# Side-chain replacements in a minibinder against an OB domain-containing protein

The target, an OB domain-containing protein: MILLKDIAPAAENNIETKFILLDKGRVIVEGQHKTCLALVADETASVHFQLWGDECDAFEAGDMIDLTNGIFSKQRNNLVLRAGKRGKIMKIGEFTMSFVETPNMSEIHWVPDPTNSKKYIQGHVISTHSRLFPPIP

The starting minibinder, 84 residues long: GTGIEREKERQKRQILRELAILKEKFEKIKDYLSEERVKAFYQWLRKLRRAAEGKDLKRANTALSMLERMLKKFQRIAKAKKAQ

The predicted pose of the binder on its target:
Amino acid sequence: MILLKDIAPAAENNIETKFILLDKGRVIVEGQHKTCLALVADETASVHFQLWGDECDAFEAGDMIDLTNGIFSKQRNNLVLRAGKRGKIMKIGEFTMSFVETPNMSEIHWVPDPTNSKKYIQGHVISTHSRLFPPIP
Amino acid sequence: GTGIEREKERQKRQILRELAILKEKFEKIKDYLSEERVKAFYQWLRKLRRAAEGKDLKRANTALSMLERMLKKFQRIAKAKKAQ
Repeated sequence: MILLKDIAPAAENNIETKFILLDKGRVIVEGQHKTCLALVADETASVHFQLWGDECDAFEAGDMIDLTNGIFSKQRNNLVLRAGKRGKIMKIGEFTMSFVETPNMSEIHWVPDPTNSKKYIQGHVISTHSRLFPPIP
Repeated sequence: GTGIEREKERQKRQILRELAILKEKFEKIKDYLSEERVKAFYQWLRKLRRAAEGKDLKRANTALSMLERMLKKFQRIAKAKKAQ
């Protein structure tokens, strides 16, 4: 089980974590593919999560979610957390998980690790909070 | 233009009235709830109030709906605690 502040992008990772869904964007349908970006968080960080297919309709704000076999990587110029091919998201409760909206892990510029080309390390922060789901002023 | 702004202002006032009602109902039961549940309610209440004040009515209505769900669940929990 990993905290959101400790995730890093990789071509292959196997992230097991828990979070609460804070906000969900519009569902986009392109051909047979249905997708939706969401803001999710735990008590350490937030991140953009890519919902796909039936997942787009299964979850709402306030849902606490368990992720298995998650992948944190770029999808169409967006750095997102998602369930991998063998991954799964499952609702495990509602409302009570403590959360923070900053830092947002998708708003960090990640750079290749000079000691391991298959890994990334944190570079500069692009924004202290989600630009896609900005905090309410 | 002007009609749209008046409608947003009217909806803002309605949402703030509903927020006050939800807060009042929550205050009646909060002593039967865990610290986590109390923190969760106030955390979401703050988001709703800020969204309504900023006239982000879509987000305000989403948060209002979620707070109503949360309050109904917490009322059931508080009722069970009172019966003990």

The site combines strands and loops of the target. Binder helix 2 lies against target Leu22, Thr96, Phe99 and the C-terminal segment around Ile136. Helix 3 covers target Phe95 and meets the acidic Asp23, Glu60, Asp63 and Glu94.

All structures and binding effects described here are computed predictions, not experimental findings. Each trial makes one replacement in the binder and is compared with the best design so far, from which it is built.

Trial 1. Met70 to Arg replaces a helix 3 side chain that rests on target Phe95. The variant ranks lower and is set aside. The binder adopts a different pose, with Arg70 only grazing target Ala61. A charged group probably suits this nonpolar spot poorly.

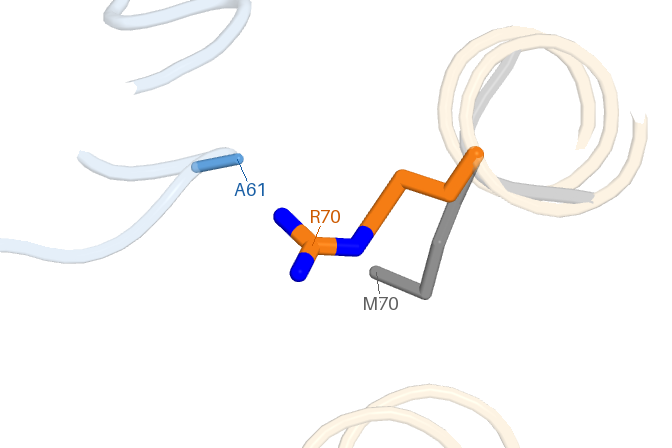
Met70 to Arg near target Ala61, with the old binder laid onto the new pose, the old side chain gray, the new one orange and the target residue blue. Throughout, dashed lines are the polar contacts of just the one model drawn; only those that persist from model to model count as bonds in the text.

Trial 2. Asp56 to Ile changes a loop residue that has no persistent target contact. The design is predicted to bind far more tightly, and Ile56 is carried forward. It lightly brushes target Pro134 through Pro137, while binder Arg59 gains a salt bridge to target Glu101 and binder Gln43 loses its hold on target Phe99. A hydrocarbon plausibly suits this proline-rich segment better than a carboxylate, though such light contact hardly explains the size of the gain.

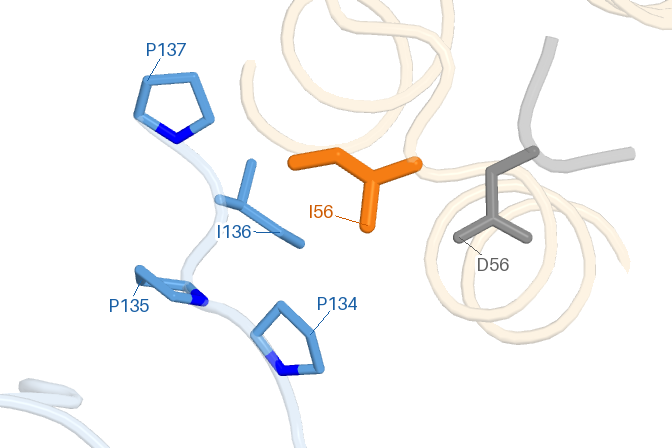
Asp56 to Ile, with target Pro134, Pro135, Ile136 and Pro137.

Trial 3. Arg59 to Lys alters a helix 3 residue that forms salt bridges with target Asp23 and Glu101, hydrogen-bonds to the Pro134 backbone and touches Ile136. This variant ranks far lower, so arginine stays. Lysine keeps most of these contacts but loses Glu101, and binder Thr62 loses its hydrogen bond to target Asp23. Arginine's broad guanidinium group can probably engage more partners at once than an amine can.

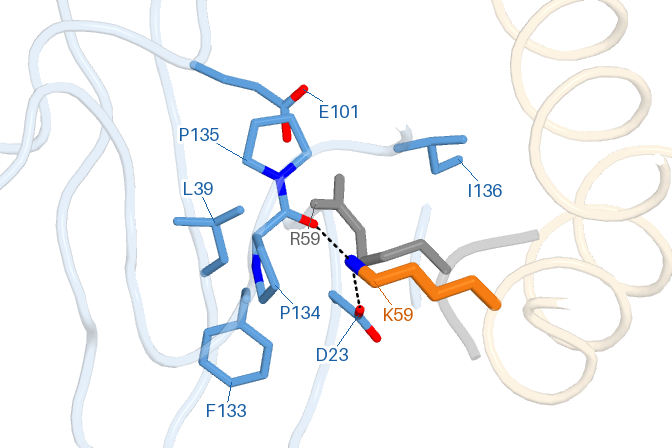
Arg59 to Lys, with target Asp23, Glu101, Pro134 and Ile136.

Trial 4. Lys47 to Leu replaces a helix 2 residue lying against target Phe99 and Ile136. Tighter binding is predicted, and Leu47 joins Ile56 in the best design so far. Leucine keeps the contact with target Phe99, binder Gln43 gains a hydrogen bond to the target Met97 backbone, and binder Trp44 reaches target Ile20. A nonpolar side chain is likely the better neighbour for the phenyl ring.

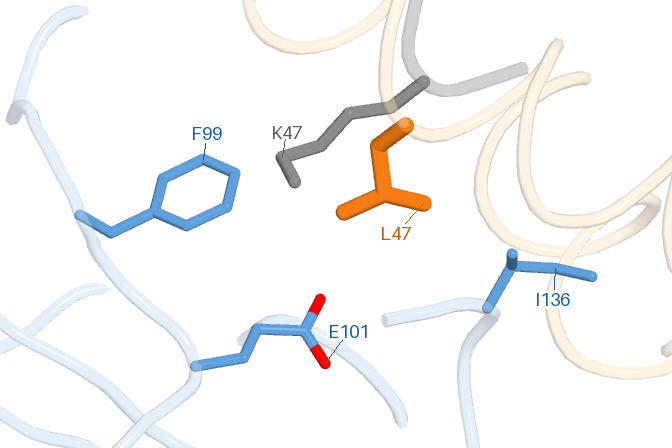
Lys47 to Leu, with target Phe99, Glu101 and Ile136.

Trial 5. Lys73 to Arg changes a helix 3 residue that pairs with target Glu94 and leans on Phe95. The ranking is about the same, and lysine is retained. Arginine reproduces these contacts, suggesting that either long, positive side chain serves.

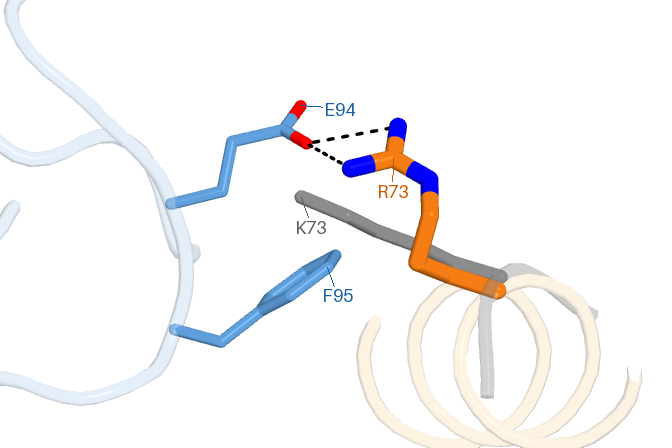
Lys73 to Arg, with target Glu94 and Phe95.

Trial 6. Arg37 to Lys alters a helix 2 residue in glancing contact with target Thr96. Predicted binding is essentially unchanged, so Arg37 stays. Lysine makes equally faint contact, as might be expected at the edge of an interface.

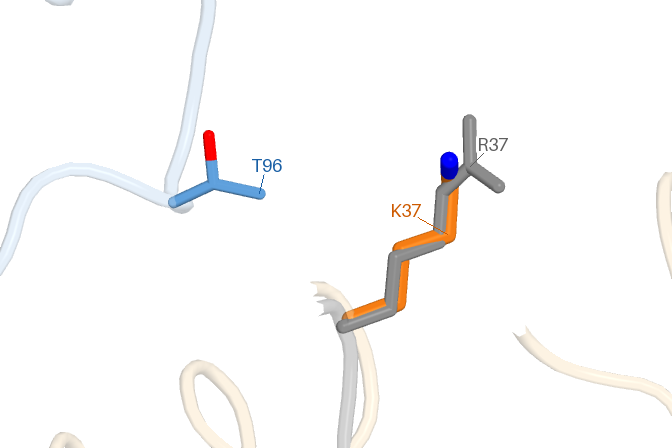
Arg37 to Lys, with target Thr96.

Trial 7. Arg37 to Tyr puts a ring at the same position, where arginine skims target Thr96. The variant ranks about level and is not kept. Tyrosine sits more firmly against the threonine, and target Phe95 gains contact with binder Ala40 but loses it with binder Lys73. Position 37 appears to have little influence.

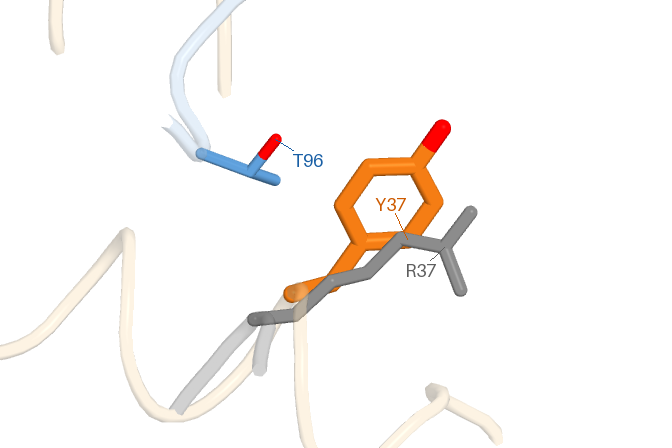
Arg37 to Tyr, with target Thr96.

Trial 8. Arg59 to Lys is now made with Leu47 present, where arginine bridges target Asp23 and Glu101 and hydrogen-bonds to the Phe133 backbone. The variant is predicted to bind far more weakly and is dropped. Lysine holds target Glu101 and bonds to the Pro134 backbone, but both it and binder Thr62 lose target Asp23. In either background, lysine seems unable to hold both acids together.

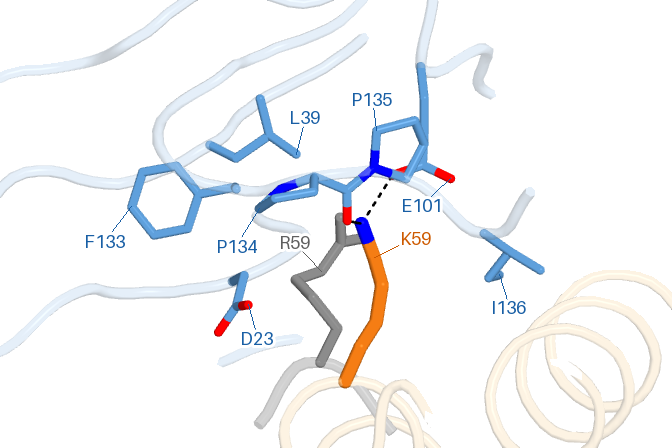
Arg59 to Lys, with target Asp23, Glu101, Phe133 and Pro134.

Trial 9. Arg59 to Val substitutes a short, branched side chain for the link between target Asp23 and Glu101. It ranks far lower and is discarded. Valine scarcely reaches target Asp23 and offers no charge or side-chain hydrogen bond. Binder Arg50 pairs with target Glu101 instead, apparently without making up the loss.

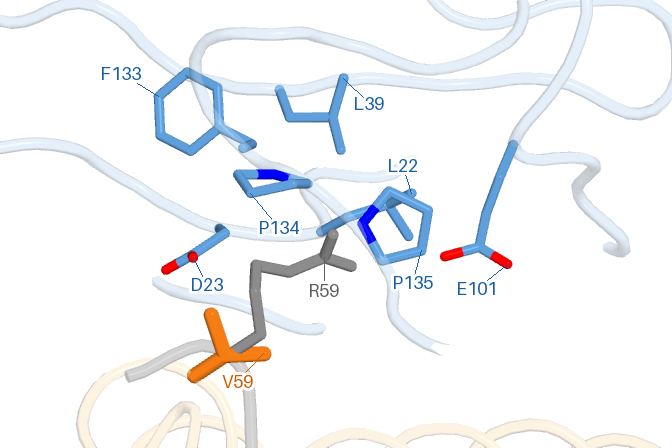
Arg59 to Val, with target Asp23, Glu101 and Phe133.

Trial 10. Arg69 to Lys changes a helix 3 residue that forms salt bridges with target Glu60, Asp63 and Glu94, bonds to the Ala61 backbone and rests on Phe95. The ranking hardly moves, and Arg69 remains. Lysine keeps only the bridge to target Glu60, but also avoids arginine's close approach to the like charge of target Lys91. Positive charge may matter more here than the full network.

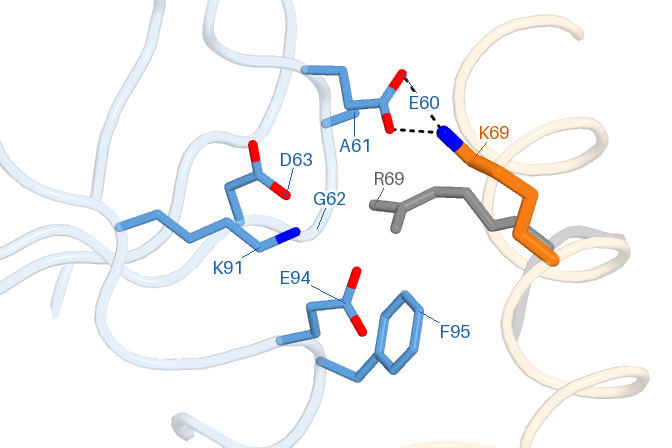
Arg69 to Lys, with target Glu60, Asp63, Lys91 and Glu94.

Trial 11. Arg69 to Asn places a neutral amide where arginine meets those same target acids. Far weaker binding is predicted, and the replacement is dropped. Asparagine makes no lasting target contact, probably because it lacks both reach and charge.

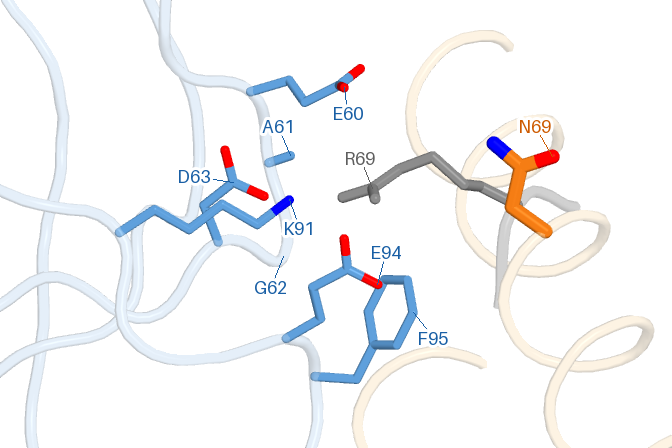
Arg69 to Asn, with target Glu60, Asp63, Glu94 and Phe95.

Trial 12. Trp44 to Tyr alters a helix 2 residue nestled against target Ile20, Leu22, Gly62 and Phe99. The design ranks lower, so tryptophan stays. Tyrosine touches target Phe95 and Phe99 but loses the strand residues, and binder Leu47 parts from target Phe99. The smaller ring presumably cannot span this hydrophobic patch as the indole does.

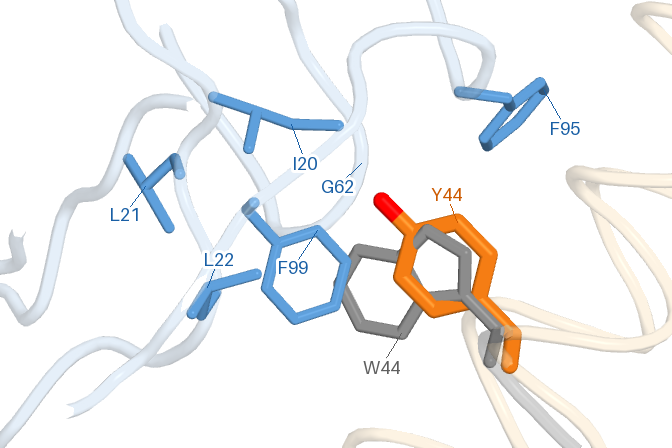
Trp44 to Tyr, with target Ile20, Leu22, Gly62, Phe95 and Phe99.

Trial 13. Arg69 to Ala trims the side chain that engages target Glu60, Asp63 and Glu94 to a methyl group. This variant is predicted to bind more weakly and is set aside. Alanine merely brushes target Phe95, consistent with a need for positive charge here. The contacts do not explain why it costs less than asparagine.

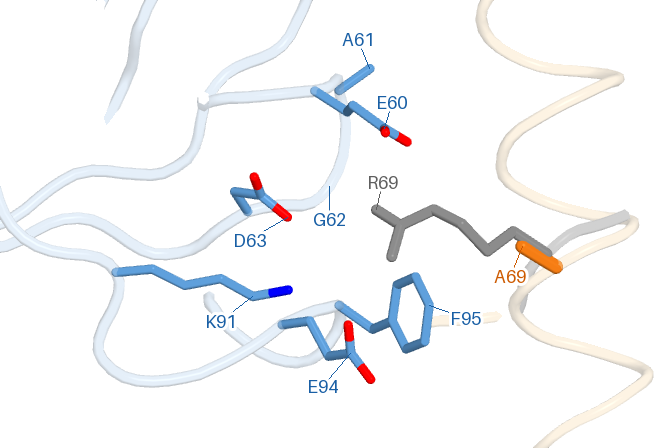
Arg69 to Ala, with target Glu60, Asp63, Glu94 and Phe95.

Trial 14. Glu53 to Arg reverses the charge of a helix 2 residue with no stable target contact. The two designs rank about equally, and Glu53 is kept. Binder Leu47 gains contact with target Ile136, but the arginine itself finds no target partner, which probably explains the indifference.

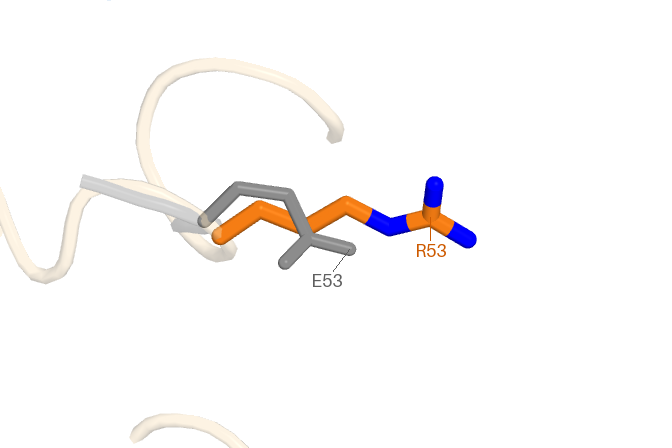
Glu53 to Arg, with no target residue near enough to be drawn.

Trial 15. Arg59 to Tyr sets an aromatic ring where arginine joins target Asp23, Glu101 and the Phe133 backbone. The result ranks far lower and is discarded. Tyrosine lies against target Asp23 without the polar bonds, and binder Lys58 loses its links to target Asp23 and Lys24. Bulk, like charge alone, seems no substitute for the guanidinium group.

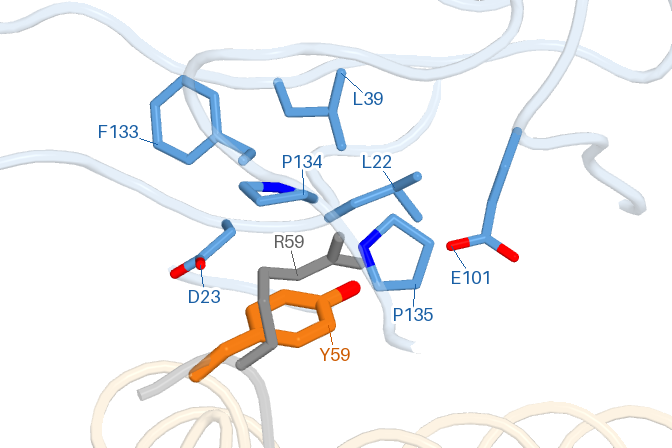
Arg59 to Tyr, with target Asp23, Glu101 and Phe133.

Trial 16. Met70 to Tyr enlarges the side chain resting on target Phe95. Predicted binding is about the same, and methionine stays. Tyrosine keeps that contact and hydrogen-bonds to target Glu94, while binder Arg69 loses its bridge to target Asp63. Taken with trial 1, this suggests that covering Phe95 with an uncharged side chain is what matters.

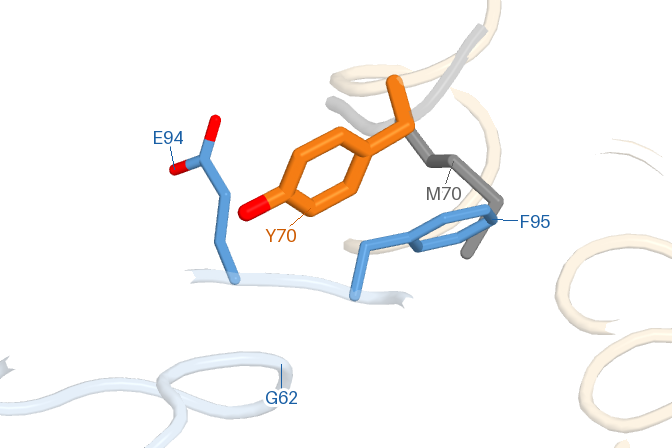
Met70 to Tyr, with target Gly62, Glu94 and Phe95.

Trial 17. Ala51 to Leu extends a helix 2 residue that only just reaches target Ile136. The design is predicted to bind more tightly, and Leu51 is kept. Leucine settles against target Pro135, and binder Gln43 gains contact with target Ser98. The longer side chain probably buries more of the target's nonpolar C-terminal segment.

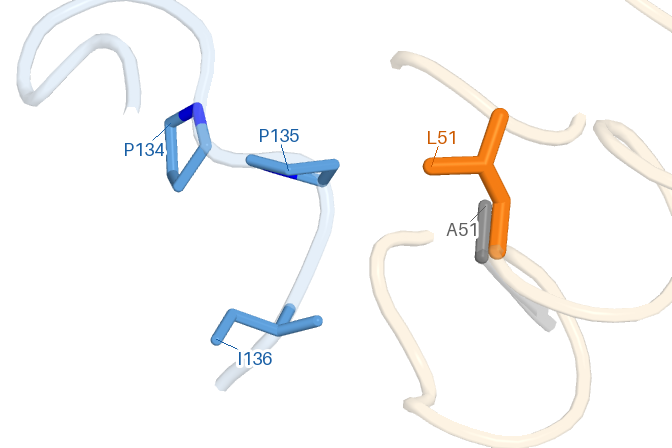
Ala51 to Leu, with target Pro134, Pro135 and Ile136.

The best design overall combines Lys47 to Leu, Ala51 to Leu and Asp56 to Ile. It ranks far higher than the start, and its interface is predicted with confidence.

Its sequence: GTGIEREKERQKRQILRELAILKEKFEKIKDYLSEERVKAFYQWLRLLRRLAEGKILKRANTALSMLERMLKKFQRIAKAKKAQ

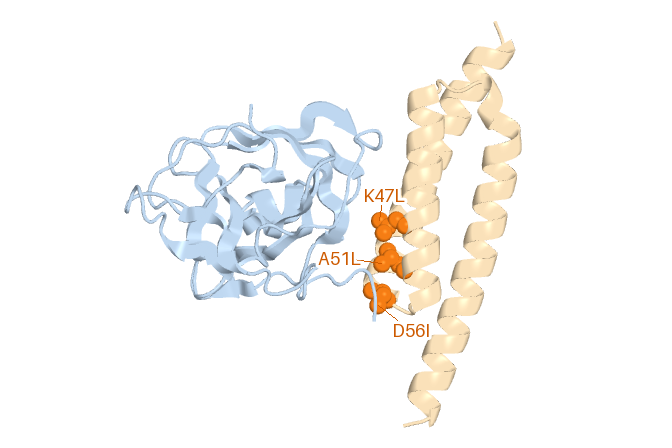
The final complex, with the target pale blue, the binder pale orange and the side chains that differ from the start as orange spheres.

Against this target, the predictions favor nonpolar binder side chains along the hydrophobic loops: Leu47 on target Phe99, and Leu51 and Ile56 along target Pro135 to Pro137. They also favor tryptophan at binder position 44, spanning target Ile20, Leu22 and Phe99, and methionine or tyrosine at position 70 over target Phe95.

Opposite the target's acids, they favor positive charge. Binder position 59 calls for arginine to bridge target Asp23 and Glu101, whereas positions 69 and 73 accept arginine or lysine. Positions 37 and 53 tolerate the replacements tried. The choices predicted to weaken binding, and so to avoid, are lysine, valine or tyrosine at 59, short neutral residues at 69, arginine at 70, tyrosine at 44, and a return to Lys47, Ala51 or Asp56.